# Designing a minibinder against an SCP2 domain protein

The target is an SCP2 sterol-binding domain-containing protein from Cryptosporangium, and the sequence used here may be just one domain of it.

Target sequence: MSLAEIDPKKISVEEFEALLASASEENLDDVDPAAFARLIGRARRDQLDAVMKSPLRTAVLDQILRRFAEHYRAGQPRARKVIHWKVTGGPDGSTDEFELVLHGDRCDVNASPEHEADTTIILGGPEFLLLTSGNGKPTTMFMTGKLKVRGDLGLAAVLAKIFEIPG

The site has a largely hydrophobic helical face that includes Pro138, Thr139, Phe142, Met143, Leu153, Ala156 and Ala157. Neighbouring loop and strand segments add Val149 and the positively charged Lys137, Lys146, Lys148 and Arg150.

Starting binder: PHFSLAAALRVYRLSQQAGAAPVLEEEDEDDEGESEEALQQRFLRKVRRAGPSPYVDEAERIIQYYLQ

Modelled complex:
């Protein structure tokens, strides 16, 4: 079962979900990040939306959160910063909220916010997948209202540099 | 120079300082194939709704730099 061999344009939403569910059950840590990014970039929006409204949402979000910590560039930012991510559009319209605390060498990921945010980033499930896989342009998402930013806009503008996000 | 996220956010921040930040509602996806320039112009029209002020004038100057 190789995500690199899947052409999302040739399968249904239900087939797409089933393939990702199978990959998730076997071990998301073994998923090639580049293959996952290519899959997301080729997927239709209805496929991405369905995944992020399904039980797979939690596993996918956990994988992405681990990548934030793994790709954090030490020493950036120098002052302590708190970032909240609000990923909307979950099952029944739910929102998942995550907290990143950055200080020097450390990036602490909290599944529930514990601190007041310096910056809050708000976007839907499909936009979160596209953005974090390097398949979306954050400028376009911001200008079209699909990505909202609250608080420290300077921090928001440099997040890709801080976390080495593809694209 | 390219119209970046940093530039868009700076323009938006200047509108906030004027007390009239535009409401950026999620747009319909039926505008397929719309160029980056068209998206920029639509965003700029939303900023301009704030009306005249030193902050909006500064935002306009930044925009003109990138559109040249």
């Amino acid at each position: 079962m190789s995500l690199a061999e899947i052409d999302p344009k040739k399968i249904s939403v239900e087939e797409f979900e089933a393939l990702l569910a199978s990959a998730s059950e076997e071990n998301l840590d073994d998923v090639d990040p580049a293959a996952f990014a290519r899959l997301i970039g080729r997927a239709r929006r209805d496929q991405l939306d369905a995944v992020m409204k399904s039980p797979l949402r939690t596993a996918v979000l956990d994988q992405i959160l681990r990548r934030f910590a793994e790709h954090y560039r030490a020493g950036q930012p120098r002052a302590r910063k708190v970032i909240h991510w609000k990923v909307t559009g979950g099952p029944d319209g739910s929102t998942d909220e995550f907290e990143l605390v950055l200080h020097g060498d450390r990036c602490d990921v909290n599944a529930s916010p514990e601190h007041e945010a310096d910056t809050t980033i708000i976007l839907g499930g499909p936009e979160f997948l596209l953005l974090t896989s390097g398949n979306g342009k954050p400028t376009t998402m911001f200008m079209t209202g699909k990505l909202k930013v609250r608080g420290d806009l300077g921090l928001a503008a440099v997040l890709a540099k801080i976390f080495e996000i593809p694209g | 120079p390219h119209f970046s996220l940093a530039a868009a956010l700076r323009v938006y921040r200047l509108s906030q300082q004027a007390g009239a930040a535009p409401v950026l509602e999620e747009e319909d996806e039926d505008d397929e194939g719309e160029s980056e320039e068209a998206l920029q112009q639509r965003f700029l029209r939303k900023v301009r709704r704030a009306g005249p002020s030193p902050y909006v004038d500064e935002a306009e100057r930044i925009i003109q730099y990138y559109l040249q």

The binder has 68 residues and four helices, so every residue numbered above 100 belongs to the target. Each variant is made from the best design so far, called the template, and compared with it. Nothing here comes from a binding measurement: all structures and outcomes are predictions.

## Helix 1 and the hydrophobic face

The first variant has glutamine in place of Leu5, which rests against Pro138, Thr139 and Phe142 and makes a backbone hydrogen bond to Thr139. It is predicted to bind worse, and no reliable bound arrangement emerges. A polar amide is probably a poor match for this greasy patch.

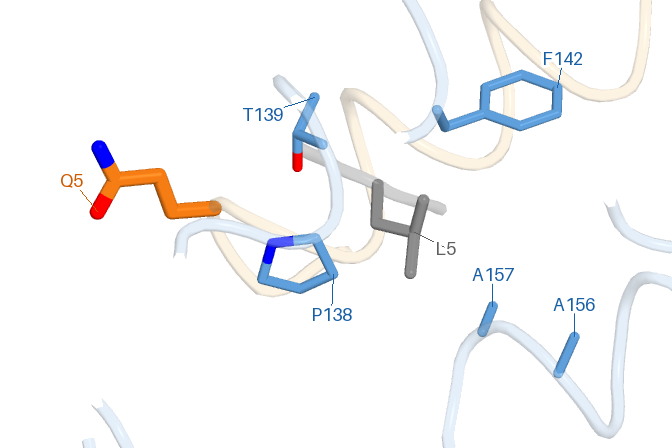
Glutamine (orange) in place of Leu5 (gray), overlaid on the template's pose, with target Pro138, Thr139, Phe142, Ala156 and Ala157 in blue. Only one of the repeated predictions is pictured each time, with dashes for its possible hydrogen bonds; the text goes by what most predictions agree on, which may be fewer bonds.

Isoleucine in place of Ala6 enlarges a residue that only grazes Ala157. Predicted affinity is lower, and the binder's position becomes uncertain. There may be too little room for a branched side chain.

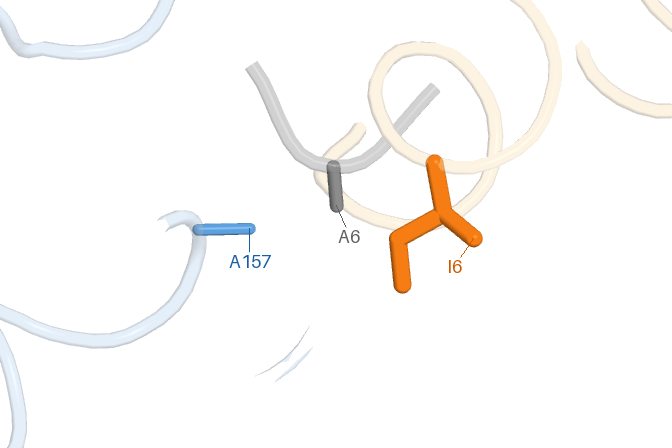
Isoleucine in place of Ala6, with target Ala157.

Next comes methionine in place of Tyr12, whose ring lies against Phe142. The variant is inferior by the score and cannot be placed with confidence. A flexible chain presumably covers Phe142 less well than a flat aromatic ring.

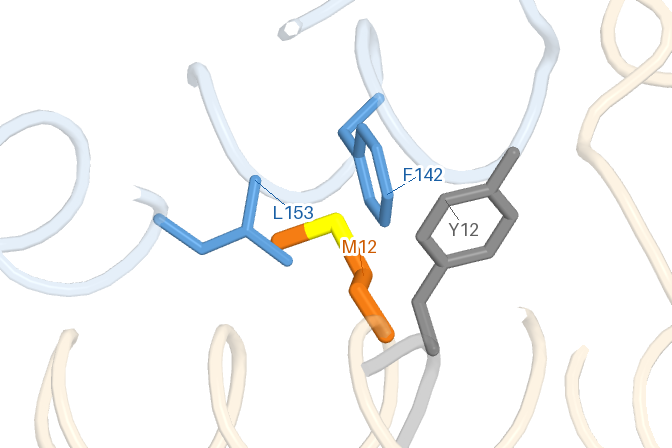
Methionine in place of Tyr12, overlaid on the template's pose, with target Phe142 and Leu153.

Ala8 also touches Phe142. With tryptophan in place of Ala8, the design is predicted to bind worse and has no dependable pose. Where a methyl group already reaches the target, a large ring may force the surfaces apart.

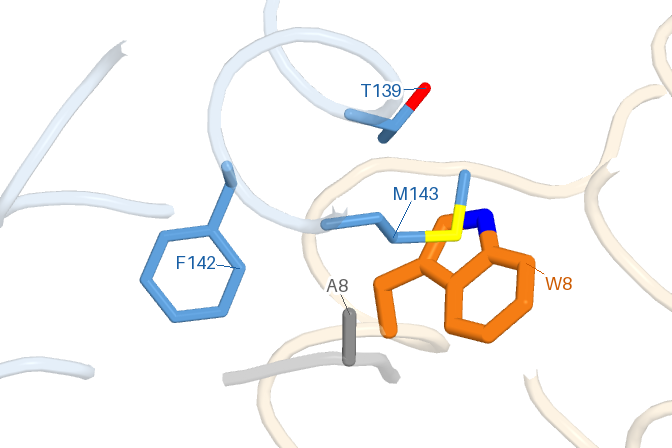
Tryptophan in place of Ala8, with target Thr139, Phe142 and Met143.

## Helices 3 and 4

Glutamate in place of Lys46 reverses the charge of a helix 3 residue that brushes Met143. Predicted affinity is lower. The modelled complex is too uncertain for its contacts to explain why.

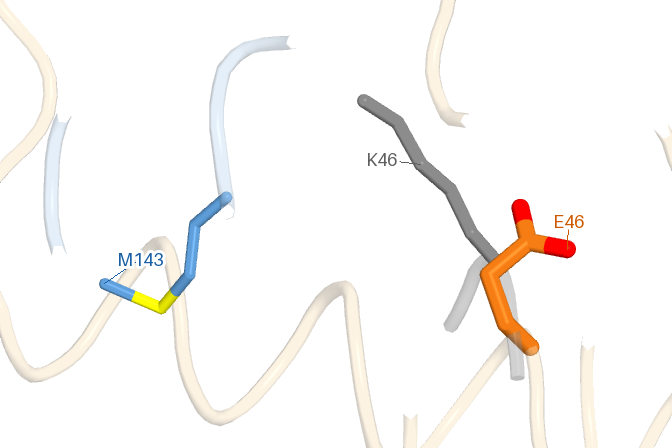
Glutamate in place of Lys46, overlaid on the template's pose, with target Met143.

Leucine in place of Phe43 shrinks a side chain that spans Phe142 and Met143. This swap is inferior by the score and leaves the binding mode unresolved. Leucine is still hydrophobic, so the ring's size or shape seems to matter.

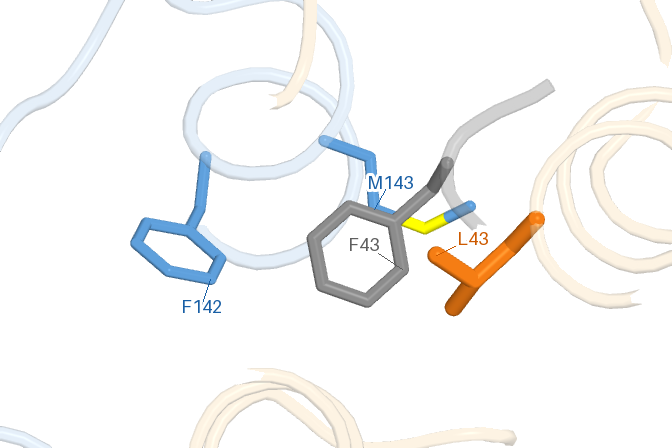
Leucine in place of Phe43, with target Phe142 and Met143.

Valine in place of Ile63 trims one carbon from a helix 4 residue with no lasting target contact. The variant is predicted to bind better and becomes the template. Val63 makes no steady contact either, but Glu36 in helix 3 gains a salt bridge to Lys137. A small adjustment in how the binder's helices pack could be responsible.

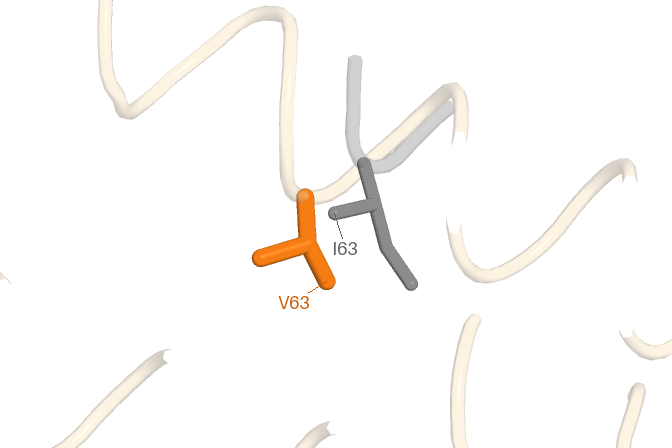
Valine in place of Ile63, with no target residue close enough to draw.

## Around target Phe142 and Thr144

Asparagine in place of Leu5 alters the residue lying on Pro138, Thr139 and Phe142. Predicted affinity is lower, with no trustworthy pose. Together with the glutamine result, this suggests that the patch needs a nonpolar partner.

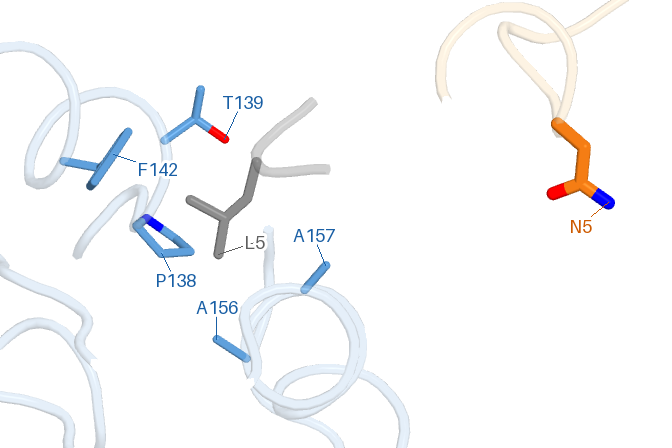
Asparagine in place of Leu5, overlaid on the template's pose, with target Pro138, Thr139, Phe142, Ala156 and Ala157.

In the binder's acidic loop, Glu27 leans on Thr144, and their backbones share a hydrogen bond. Leucine in place of Glu27 is predicted to bind worse, and its placement is unclear. Leucine could make the same backbone bond, so the cost may lie in loop shape or in lost negative charge near a positive surface.

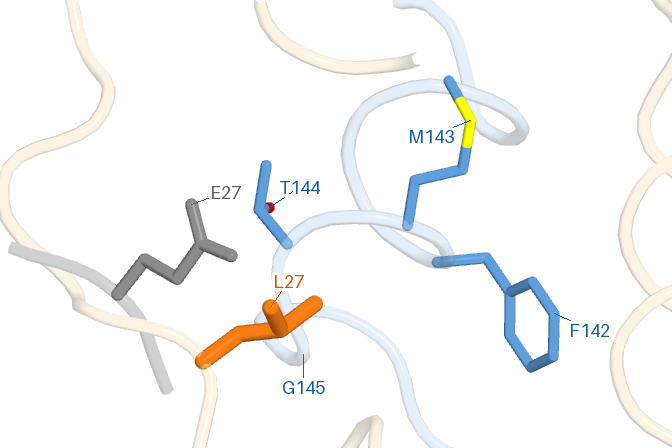
Leucine in place of Glu27, with target Phe142, Met143, Thr144 and Gly145.

In this template, Lys46 donates a hydrogen bond to the backbone of Met143. With threonine in place of Lys46, predicted affinity is much lower and no convincing complex forms. Threonine is probably too short to reach that backbone, while the earlier glutamate has no side-chain donor.

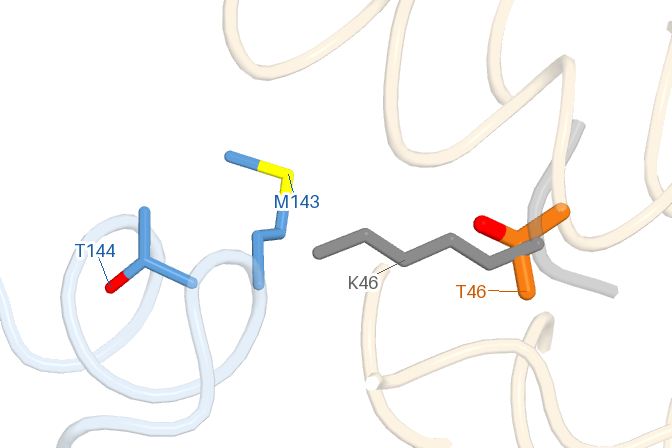
Threonine in place of Lys46, with target Met143 and Thr144.

Tryptophan in place of Ala8 returns on the Val63 template, where the alanine still meets Phe142. It is far inferior by the score, again without a reliable pose. Crowding remains the likely cause.

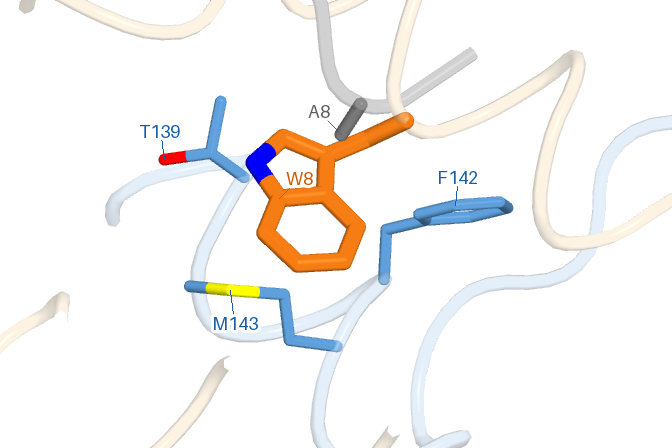
Tryptophan in place of Ala8 on the Val63 template, with target Thr139, Phe142 and Met143.

## Helices 1 and 2 and the target's strand

Glycine in place of Pro22 changes a helix 2 residue that has no steady contact with the target. The variant is predicted to bind much better and becomes the template.

Gly22 also stays out of the interface, but the residues after it rearrange. Glu25 now lies against Lys148 and forms a salt bridge with Arg150, while Glu27 touches Gly145. Leu24 leaves Phe142, and Glu26 loses both its contact with Lys146 and its closeness to the like-charged Glu127. Exchanging rigid proline for flexible glycine plausibly lets this acidic stretch find better charge partners.

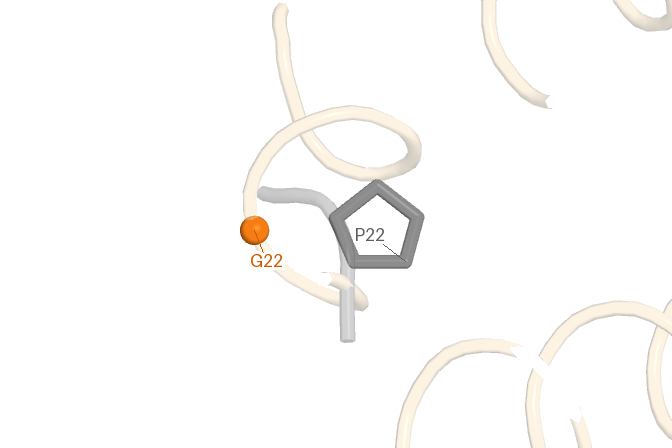
Glycine in place of Pro22, with no target residue close enough to draw.

Leucine in place of Ser15 affects a helix 1 position that also lacks a steady target contact. Superior by the score, this variant is carried forward as the template. No new contact explains the gain, though leucine favors helices more than serine does and may stabilize the fold.

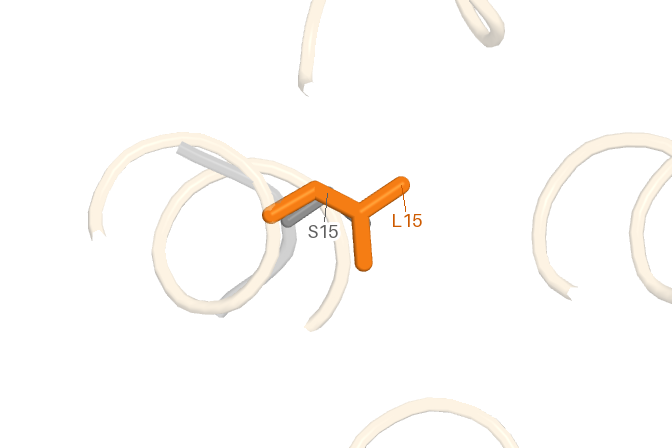
Leucine in place of Ser15, with no target residue close enough to draw.

Aspartate in place of Glu25 shortens the side chain that meets Lys148 and Arg150. Predicted affinity is about the same, so the template keeps glutamate. Aspartate preserves both interactions, while Tyr12 gains a hydrogen bond to Arg150 and Leu5 loses its packing against Thr139. Either acid appears able to serve here.

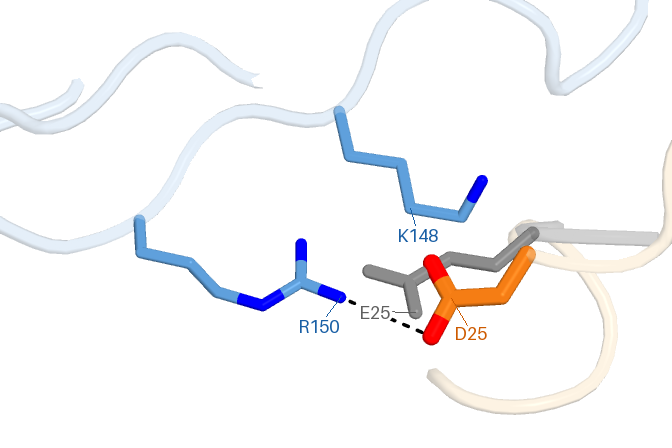
Aspartate in place of Glu25, with target Lys148 and Arg150.

Phenylalanine in place of Ala8 puts a ring where the methyl group meets Phe142. The design is predicted to bind worse. Phe8 still touches Phe142, and new contacts link Tyr12 to the Val149 backbone, Asp30 to Lys146 and Leu39 to Met143. However, Leu5 stops packing against Pro138 and Thr139, and Leu9 comes off Phe142. As suspected for tryptophan, bulk seems to unseat helix 1, at a cost the added contacts do not repay.

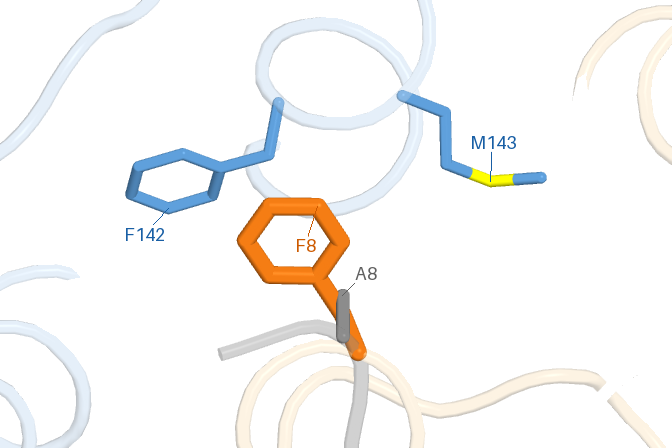
Phenylalanine in place of Ala8, with target Phe142 and Met143.

Isoleucine in place of Tyr12 puts a branched chain where the ring meets Phe142. Predicted affinity is much lower. Ile12 touches Phe142 and Leu153, and Leu24 returns to Phe142, but Leu5 loses Pro138, Phe142 and its hydrogen bond to Thr139. Given the methionine result, tyrosine may help seat the whole helix in a way these nonaromatic chains cannot.

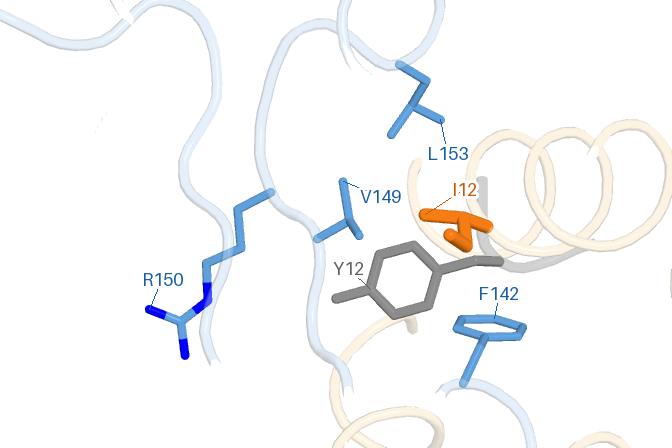
Isoleucine in place of Tyr12, with target Phe142, Val149, Arg150 and Leu153.

Tryptophan in place of Arg13 changes a residue that only skims Leu153 in this template. The two designs are comparable by the score, and arginine stays. Trp13 does settle against Leu153, which suggests that extra packing here is worth little.

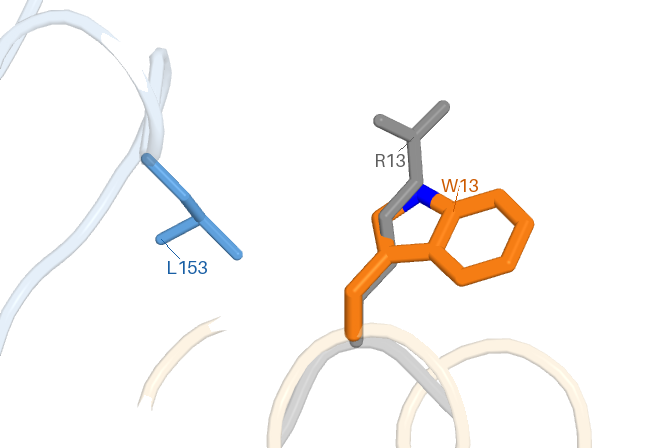
Tryptophan in place of Arg13, with target Leu153.

## Helix 3 beside target Met143

Methionine in place of Lys46 puts a long, uncharged chain where lysine bonds to the Met143 backbone. It is predicted to bind worse. Met46 makes only glancing contact with Met143, and Glu25 comes away from Lys148. All three swaps at this position point to a need for lysine's amino group on a long arm.

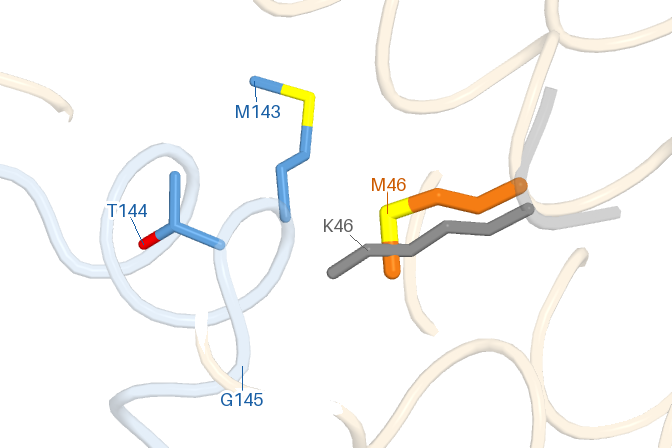
Methionine in place of Lys46, with target Met143, Thr144 and Gly145.

Methionine in place of Glu36 replaces the salt-bridge partner of Lys137. Predicted affinity is essentially unchanged, and the swap is not kept. Met36 rests on Met143 instead, and Asp28 gains a backbone hydrogen bond to Lys146. These contacts may roughly offset the lost salt bridge.

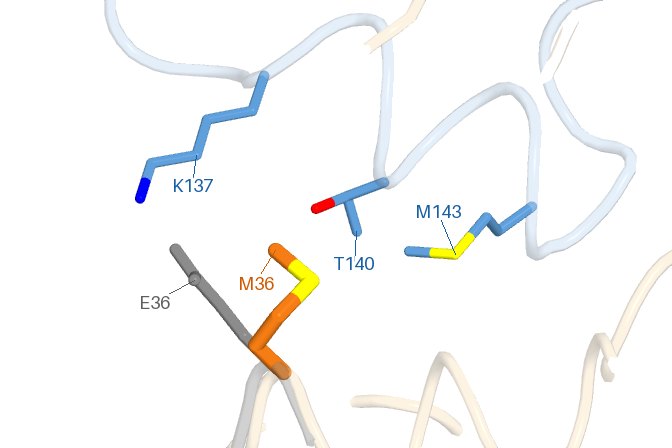
Methionine in place of Glu36, with target Lys137, Thr140 and Met143.

## The whole interface

The best design has leucine in place of Ser15, glycine in place of Pro22 and valine in place of Ile63.

Final binder: PHFSLAAALRVYRLLQQAGAAGVLEEEDEDDEGESEEALQQRFLRKVRRAGPSPYVDEAERIVQYYLQ

It is predicted to bind much better than the starting binder, and its interface is modelled with confidence. None of the three new residues steadily touches the target, so their effects are probably indirect.

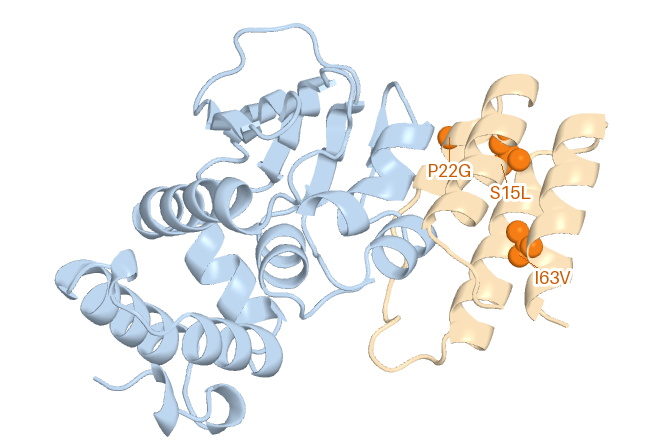
The final complex, with the target pale blue, the binder pale orange and the side chains changed from the start as orange spheres.

The predictions favor a binder that closely covers target Phe142 and Met143. On helix 1, that means nonpolar leucine at position 5, small alanines at 6 and 8, and aromatic tyrosine at 12. Leu9, never varied, reaches from Phe142 to Val149, Leu153, Ala156 and Ala157. On helix 3, the favored residues are phenylalanine at 43 and lysine at 46, the latter bonding to the Met143 backbone.

Around this core, acidic residues meet the target's positive charges in the final model: Glu25 pairs with Arg150, Asp31 with Lys146 and Glu36 with Lys137. Aspartate at 25, methionine at 36 and tryptophan at 13 are tolerated without clear gain. Away from the contact surface, the predictions favor Leu15, a flexible Gly22 and Val63. They disfavor polar amides at 5, bulk at 6 or 8, loss of the ring at 12 or 43, leucine at 27, and loss of the amino group at 46.